Mutating a nanobody against a ferritin-like diiron protein

The target is a ferritin-like diiron domain-containing protein from an Elusimicrobiota bacterium.

Target sequence: MEKLLELLNLAFEMEYVDVFLYLKEAGMFKKKIVAGEKLAKIFEEFSQMELIHADRLAMKIIELGGKAHWTFRTLEPSSSLREVLKKHLESETKAYHLYSEIIKITEELDFNLILKGIREDEKEHIEKVTDILKKLK

Starting nanobody, numbered sequentially along the chain: DVQLVESGGGLVQPGGSLRLSCAASESIFRIGTMAWYRQGPGEQRELVAVIASSGKAHYADSVKGRFTISRDNAKNMVYLLMSNLRPEDTAVYYCNRLYTGPWGQGTQVTVSS

Computed backbone of the complex, before any changes:
Amino acid sequence: MEKLLELLNLAFEMEYVDVFLYLKEAGMFKKKIVAGEKLAKIFEEFSQMELIHADRLAMKIIELGGKAHWTFRTLEPSSSLREVLKKHLESETKAYHLYSEIIKITEELDFNLILKGIREDEKEHIEKVTDILKKLK
Amino acid sequence: DVQLVESGGGLVQPGGSLRLSCAASESIFRIGTMAWYRQGPGEQRELVAVIASSGKAHYADSVKGRFTISRDNAKNMVYLLMSNLRPEDTAVYYCNRLYTGPWGQGTQVTVSS
Repeated sequence: MEKLLELLNLAFEMEYVDVFLYLKEAGMFKKKIVAGEKLAKIFEEFSQMELIHADRLAMKIIELGGKAHWTFRTLEPSSSLREVLKKHLESETKAYHLYSEIIKITEELDFNLILKGIREDEKEHIEKVTDILKKLK
Repeated sequence: DVQLVESGGGLVQPGGSLRLSCAASESIFRIGTMAWYRQGPGEQRELVAVIASSGKAHYADSVKGRFTISRDNAKNMVYLLMSNLRPEDTAVYYCNRLYTGPWGQGTQVTVSS
């Protein structure tokens, strides 16, 4: 139980940070690069999905008697699109593995199914970010 | 603006089959895992199946082997093929992302002996 809450809070913080990072980055690159409006749309959609994930995690944390924690801090994305994408690939990959760890210890069947769905969304993000990185060359 | 339209429900005998359809707006469907939920009389809404954009599906144990979730990304449609229906499958069925509303009207499935 304590381990599950610890991992859920880590996942919640990762998701919540990405909500705002993707949204800020969408605005930052929209008018600054070729195909920036298409990229911004993708990032806005990722931001929306991360919010859905964060909300679902927060609900579960509270249900288990914990508190959903995050620390406000200034988010300073790189001005380099390549570096932004590399950082997201790293964080999305970490999130994917974190969800795999949570799935291993989650006994509640309905929540296990939710986690598998969230992990599939993270996999989709990894694949999309990887494809964008490849096209930058 | 979120629009979800479920259809295909009805009255069916035990052992029968139904195919549910869900039309979702592009903004809901475009990227991400979609799901079918159900809510029986006096019960909480429960998750039945999820399907990733890739088509990878996962099922609740209570329906595994009897239900098949599928999606058509070009048409923004999600389907639930229900086979070997039982009275305990009686519920209003809803589609959505991995929760949190808003919800459509749902479609009633009644399995009556």

All structures and binding effects described here were predicted by computation, and none is an experimental result.

The first candidate changed the nanobody's valine 50 to glutamate, tyrosine 59 to aspartate and tyrosine 99 to phenylalanine. It came out far behind the starting design in the prediction. Val50 had rested on the target's Leu113, with Tyr59 at that leucine's edge, while Tyr99 lay against the target's Arg56 and Met59. The candidate could not be placed reliably. Putting acids beside a hydrophobic residue may have been costly, but the mutations could not be judged separately.

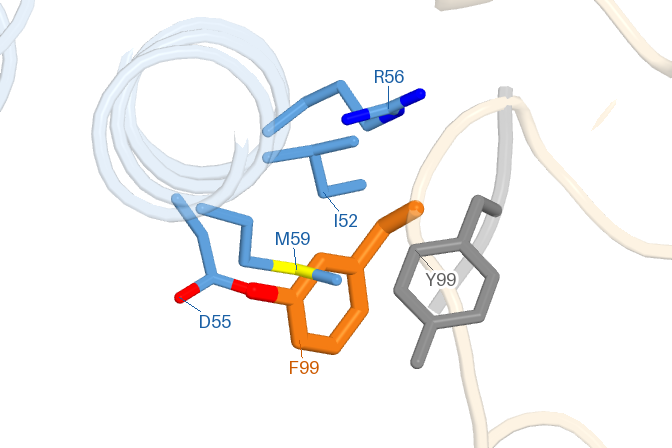
Tyrosine 99 to phenylalanine near the target's Arg56 and Met59, with the old side chain gray, the new one orange and target residues blue. Each close-up shows one of several predicted models, with close polar atoms joined by dashes; the text counts only contacts that most of the models share.

Changing threonine 33 to asparagine and alanine 52 to tyrosine made the modelled interaction weaker. In CDR1, Thr33 had fitted against the target's Gly117 and hydrogen-bonded to its backbone and to Asp121. Asparagine still bonded to both, but lost the close fit and the bond from its own backbone. In CDR2, Ala52 had touched the target's Glu120, and tyrosine spread onto Leu113, Lys116 and Gly117 too. The nanobody shifted and lost contacts elsewhere, suggesting that the ring needed more room than was available.

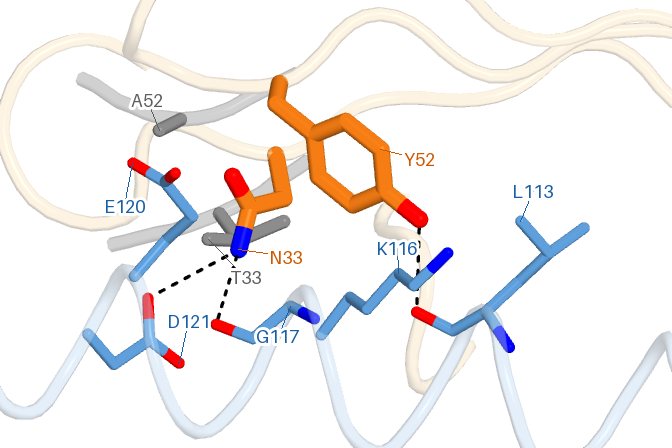
Threonine 33 to asparagine and alanine 52 to tyrosine, with the target's Leu113, Lys116, Gly117, Glu120 and Asp121.

With glycine 32 to aspartate and tyrosine 99 to leucine, the nanobody was expected to be a much weaker binder. No dependable binding arrangement emerged. Gly32 had been close to the target's Met49 and Asp121, so an acid there may have been crowded or repelled. Removing the aromatic ring from beside the target's Arg56 and Met59 could also have contributed.

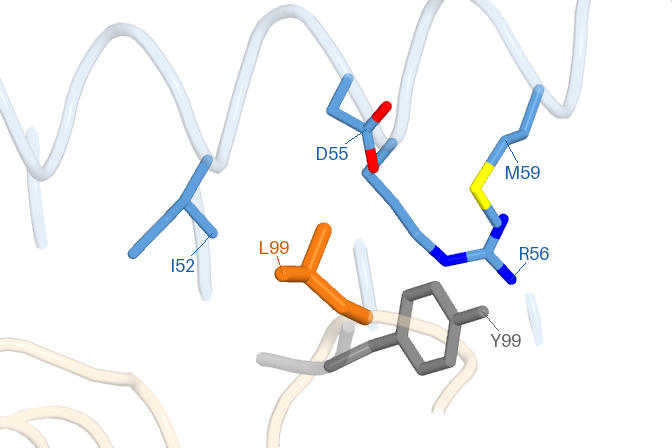
Tyrosine 99 to leucine, with the target's Ile52, Asp55, Arg56 and Met59.

Arginine 30 to glycine, on its own, outperformed the starting design in silico. This CDR1 arginine had formed a salt bridge with the target's Glu45, but also sat near the like-charged Lys41. Glycine only grazed the target's Glu45, Gln48 and Met49, while the nanobody's Ser53 gained hydrogen bonds to Asp121. Shedding the bulk and the repulsion apparently mattered more than keeping the salt bridge. This candidate became the parent.

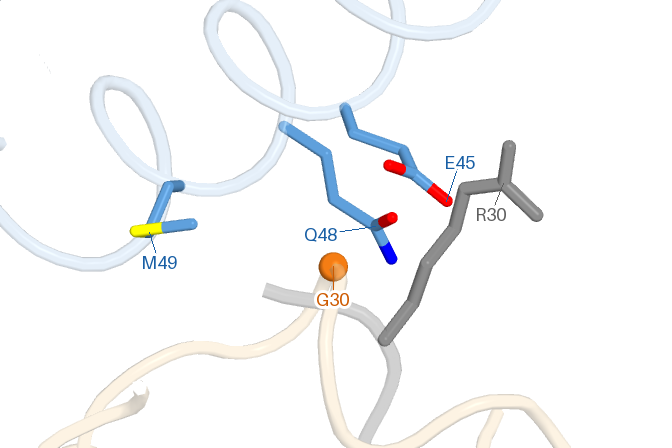
Arginine 30 to glycine near the target's Glu45, Gln48 and Met49, with the old binder laid onto the new pose.

The next candidate combined alanine 52 to glutamine with histidine 58 to tryptophan, and its modelled interaction was far weaker than the parent's. The original residues had lain against the target's Glu120 and Lys116, respectively. Both replacements were larger and may have crowded CDR2 against that helix, though the prediction gave no trustworthy placement to check.

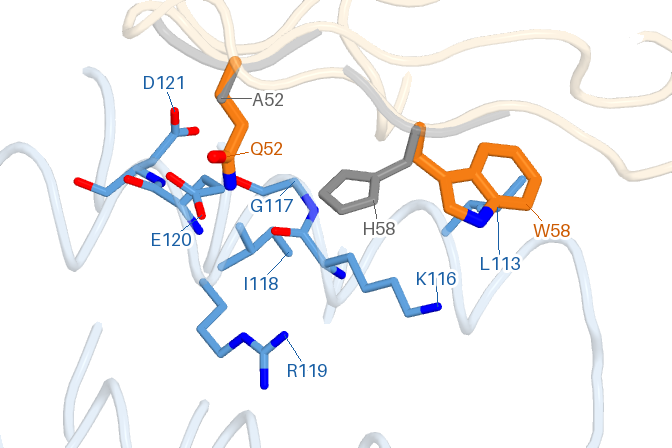
Alanine 52 to glutamine and histidine 58 to tryptophan, laid onto the parent's pose near the target's Lys116 and Glu120.

Serine 27, threonine 33 and serine 54 were each changed to lysine in a candidate that underperformed by a wide margin in silico. The serines had been loosely near the target's acids, Ser27 by Glu45 and Ser54 by Glu120 and Glu124. Despite that apparent charge match, the complex could not be modelled with confidence. One plausible cause was that a long lysine could not reproduce threonine's short-range bonds to the target's Gly117 and Asp121.

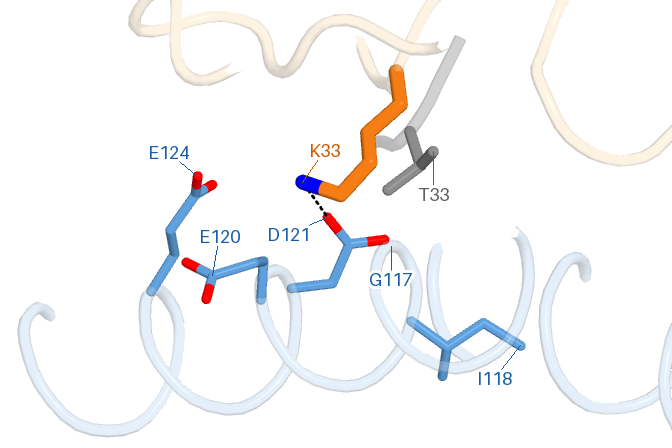
Threonine 33 to lysine, with the target's Gly117, Glu120, Asp121 and Glu124.

Isoleucine 31 to threonine, together with serine 53 to tyrosine, came out about level with the parent in the prediction. Position 31 exchanged a hydrophobic contact with the target's Ile52 for hydrogen bonds to Glu45. Position 53 did roughly the reverse, giving up its bonds to the target's Asp121 to lay a ring against Glu124. Gains and losses seemed to cancel, and the parent was kept.

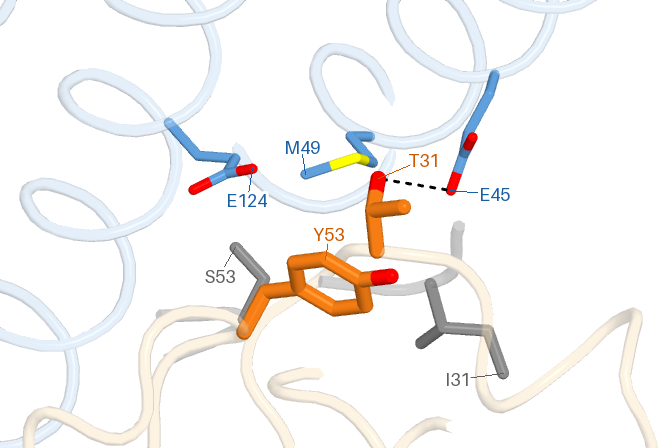
Isoleucine 31 to threonine and serine 53 to tyrosine near the target's Glu45, Met49 and Glu124, with the old binder laid onto the new pose.

A candidate carrying glycine 32 to leucine, tyrosine 59 to phenylalanine and tyrosine 99 to phenylalanine was expected to be a far weaker binder. Leu32 and Phe99 both reached the target's Ile52, Phe99 also pressed against Arg56, and Phe59 stayed peripheral. However, the nanobody's Ile31 left Ile52, its Phe29 lost Lys128, and its Val50 lost Leu113. The new hydrophobic contacts may simply have displaced more useful ones.

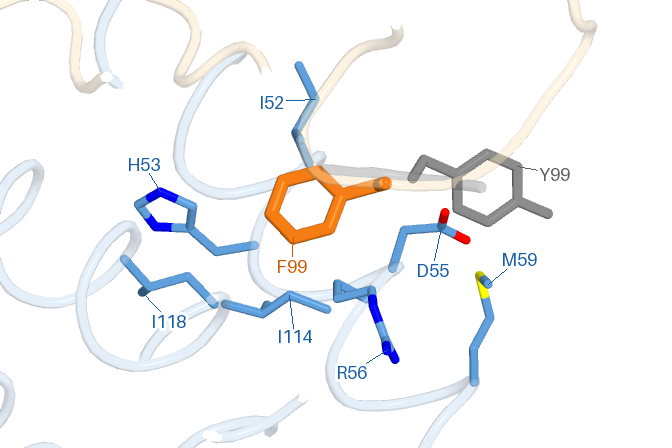
Tyrosine 99 to phenylalanine, with target residues including Ile52, Arg56 and Met59.

The modelled interaction got weaker when glycine 30 to arginine was paired with threonine 33 to serine. The restored arginine found no stable partner. Serine retained threonine's hydrogen bonds to the target's Gly117 and Asp121 but, lacking the methyl group, no longer fitted closely against Gly117. The nanobody's Ser53 also lost its bonds to Asp121. Either mutation could have been responsible.

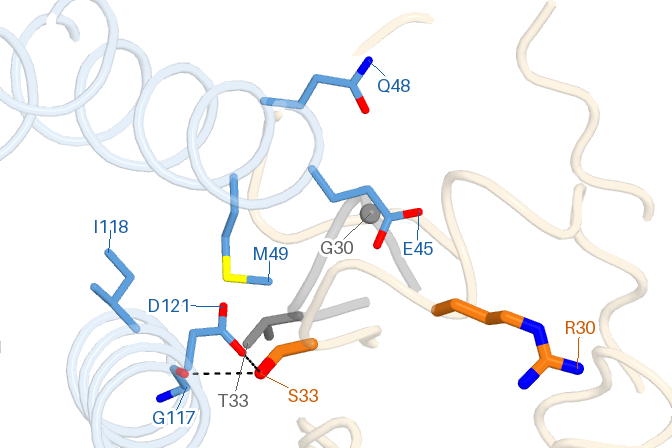
Glycine 30 to arginine and threonine 33 to serine, with the target's Glu45, Met49, Gly117 and Asp121.

Serine 54 to glycine and histidine 58 to asparagine together came out ahead in the prediction. Ser54 had only skirted the target's Glu120 and Glu124, and glycine stayed loosely near Glu124. Asn58 lay against the target's Lys116, as histidine had, and the nanobody's Ser53 gained contact with Met49. Glycine may have let CDR2 settle more comfortably, although these small contact changes explained little. Both mutations were carried into the new parent.

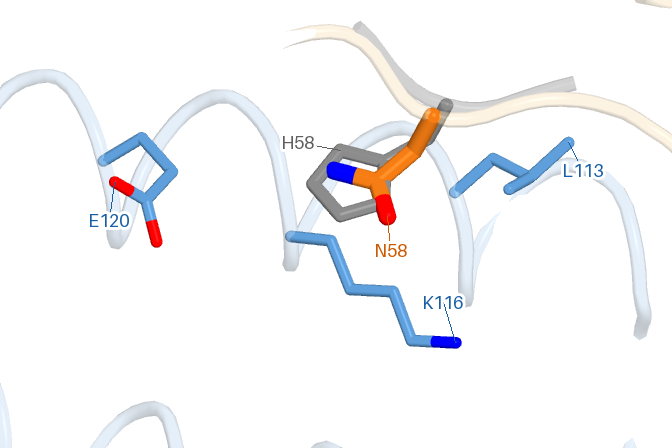
Histidine 58 to asparagine, with the target's Leu113, Lys116 and Glu120.

Next came isoleucine 31 to tryptophan, serine 53 to alanine and asparagine 58 to leucine, a combination expected to be a stronger binder. Trp31 offered the target's Ile52 a broader hydrophobic face, and the nanobody's Arg97 gained contact there too. Ala53 kept the contact with the target's Met49 and the backbone hydrogen bond to Asp121, losing the bond from serine's hydroxyl. Leu58 lay along the target's Lys116, whose carbon chain can suit a nonpolar partner. Better hydrophobic matching was a reasonable explanation, though no single mutation could be credited. This candidate became the parent.

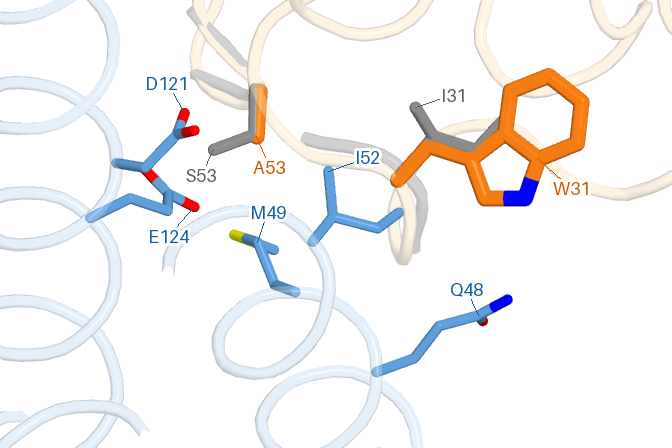
Isoleucine 31 to tryptophan and serine 53 to alanine, with the target's Met49, Ile52 and Asp121.

Threonine 100 to leucine left the modelled interaction essentially unchanged. This CDR3 position already touched the target's Asp55 and Arg56, and leucine extended to Ile52. The nanobody's Arg97 lost its own contact with Ile52, so one residue seemed merely to stand in for another. Threonine was retained.

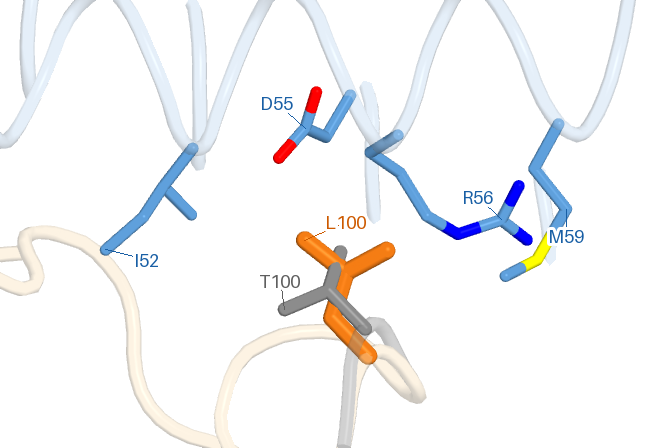
Threonine 100 to leucine, with the target's Ile52, Asp55, Arg56 and Met59.

With threonine 33 to arginine, tyrosine 59 to leucine and leucine 98 to glutamine, the candidate fell far behind in the prediction. Its position on the target was too uncertain to interpret. Tyr59 had been marginal, but Thr33 had gripped the target's Gly117 and Asp121, and Leu98 had lain against Ile118 and Arg56. A bulky charge at the first site and a polar amide at the second were both plausible liabilities.

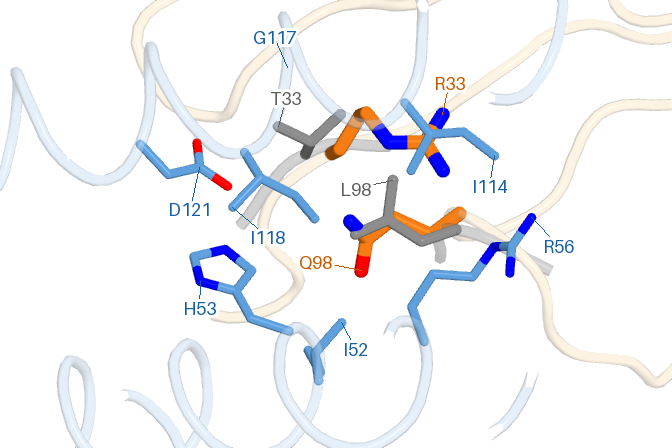
Threonine 33 to arginine and leucine 98 to glutamine, with the target's Arg56, Gly117, Ile118 and Asp121.

Glycine 30 to arginine was then tried alone and greatly underperformed the parent in silico. By this stage, Gly30 was making a backbone-to-backbone hydrogen bond with the target's Met49. Arginine lost it, regaining the salt bridge to Glu45 and the unfavorable proximity to Lys41. The nanobody shifted, and its Phe29 came away from the target's Glu45, Met49 and Glu124. Even a further salt bridge, from the nanobody's Lys56 to the target's Glu120, did not make up the difference.

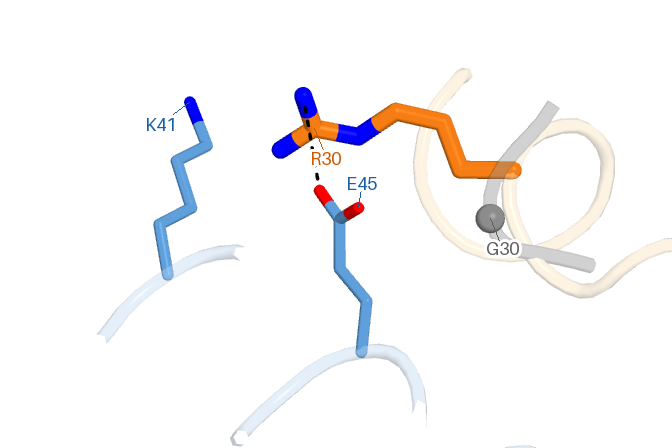
Glycine 30 to arginine near the target's Lys41 and Glu45, with the old binder laid onto the new pose.

Alanine 52 to glycine, alanine 53 to threonine and tyrosine 99 to aspartate gave a candidate expected to bind about as well as the parent. Gly52 loosened the contact with the target's Glu120, while Thr53 kept alanine's interactions and added Glu124. Asp99 formed a salt bridge with the target's Arg56, which tyrosine had only brushed in this parent. The nanobody's Phe29 lost Met49 and Glu124, perhaps offsetting those gains. None of these mutations was kept.

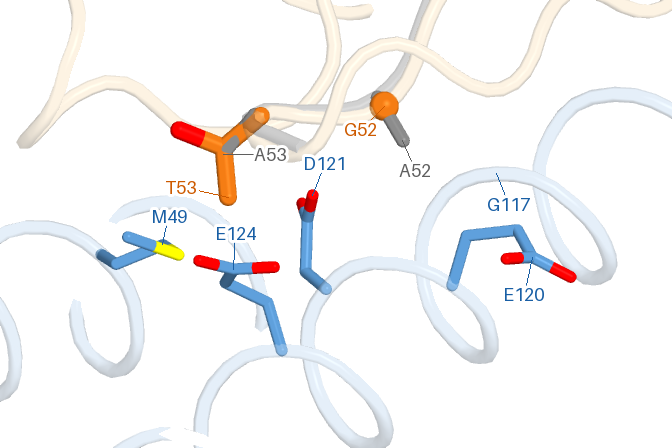
Alanine 52 to glycine and alanine 53 to threonine, with the target's Met49, Glu120, Asp121 and Glu124.

For glycine 30 to tyrosine, the modelled interaction got weaker. Tyrosine preserved the backbone bond to the target's Met49 and added contact with Glu45. Yet the nanobody's Phe29 lost Glu45 and Met49, and its Ala53 also lost Met49. Since this neutral residue disturbed Phe29 as arginine had, bulk at position 30 looked like a problem regardless of charge.

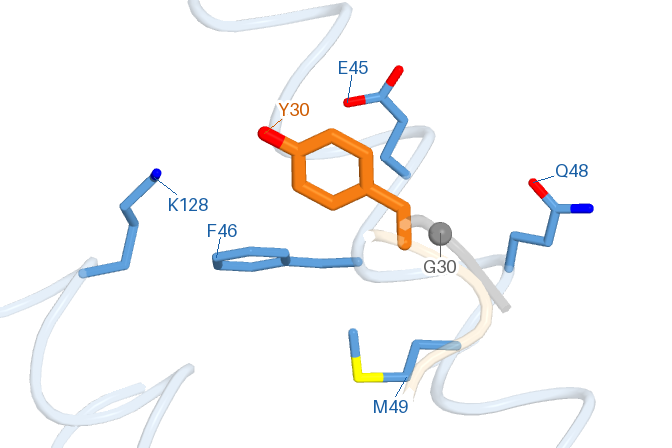
Glycine 30 to tyrosine, with the target's Glu45, Gln48, Met49 and Lys128.

Changing valine 50 to tyrosine and tyrosine 59 to aspartate produced a candidate expected to be a much weaker binder. Val50 had been only lightly touching the target's Leu113 and Gly117. Tyrosine covered both and reached Lys116, from which the nanobody's Leu58 was lost. Asp59 had no lasting contact, where tyrosine had grazed Leu113. The new ring may have displaced Leu58, but a cost from the aspartate could not be excluded.

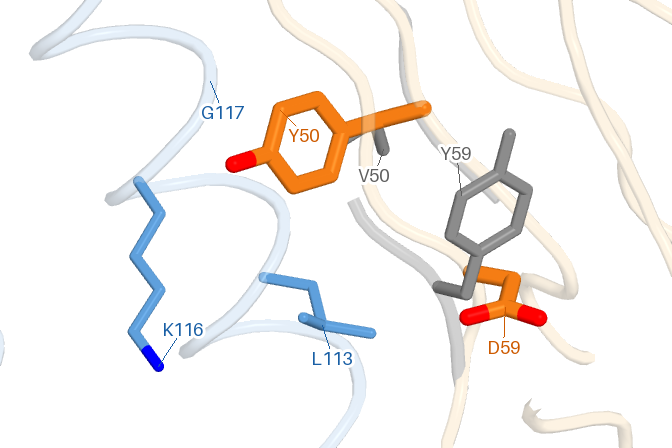
Valine 50 to tyrosine and tyrosine 59 to aspartate, with the target's Leu113, Lys116 and Gly117.

Leucine 58 to arginine, combined with arginine 97 to valine, underperformed in silico. Arg58 kept leucine's contact with the target's Lys116, reached Leu113 and formed a salt bridge with Glu120, but it also approached the like-charged Arg119. The shorter Val97 no longer touched the target's Ile52. The repulsion, the lost contact or both may have outweighed the salt bridge.

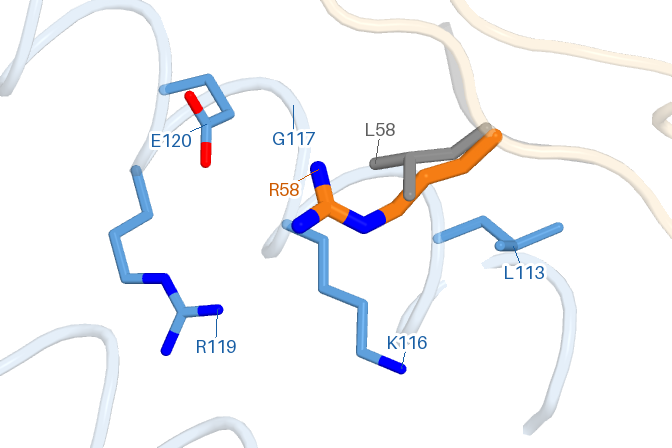
Leucine 58 to arginine, with the target's Leu113, Lys116, Arg119 and Glu120.

The best design overall was therefore the parent carrying Gly30, Trp31, Ala53, Gly54 and Leu58. It came out far ahead of the starting nanobody in the prediction, with a confidently modelled interface.

Final sequence: DVQLVESGGGLVQPGGSLRLSCAASESIFGWGTMAWYRQGPGEQRELVAVIAAGGKALYADSVKGRFTISRDNAKNMVYLLMSNLRPEDTAVYYCNRLYTGPWGQGTQVTVSS

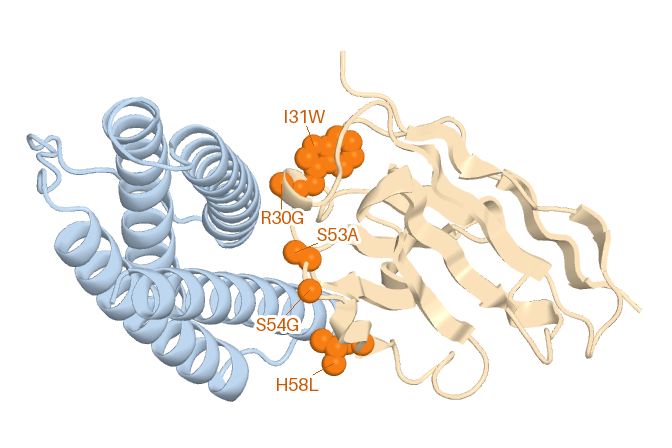
The final complex, with the target pale blue, the nanobody pale orange and side chains that differ from the start shown as orange spheres.

For this helical surface, the predictions favored small residues at close approaches and hydrophobic side chains around them. The clearest preference was glycine at nanobody position 30, which bonded to the backbone of the target's Met49 and apparently left Phe29 room to lie against Glu45, Met49, Glu124 and Lys128. A small hydroxyl-bearing residue suited position 33, facing the target's Gly117 and Asp121. Every candidate that replaced this threonine came out behind, though always with other mutations present.

Elsewhere, the best model placed the nanobody's Trp31 and Arg97 against the target's Ile52, Leu98 against Ile118 and Arg56, Leu58 along Lys116, and the framework's Leu47 against Asp110 and Leu113. Its CDR2 stayed compact at positions 52 to 54, while positions 53, 99 and 100 showed some tolerance for alternatives. The predictions argued against bulk at position 30 and, less directly, against larger residues at 32, 33, 50 and 52. They also gave no support to adding a charged residue just to make a salt bridge, especially with a like charge such as the target's Lys41 or Arg119 nearby.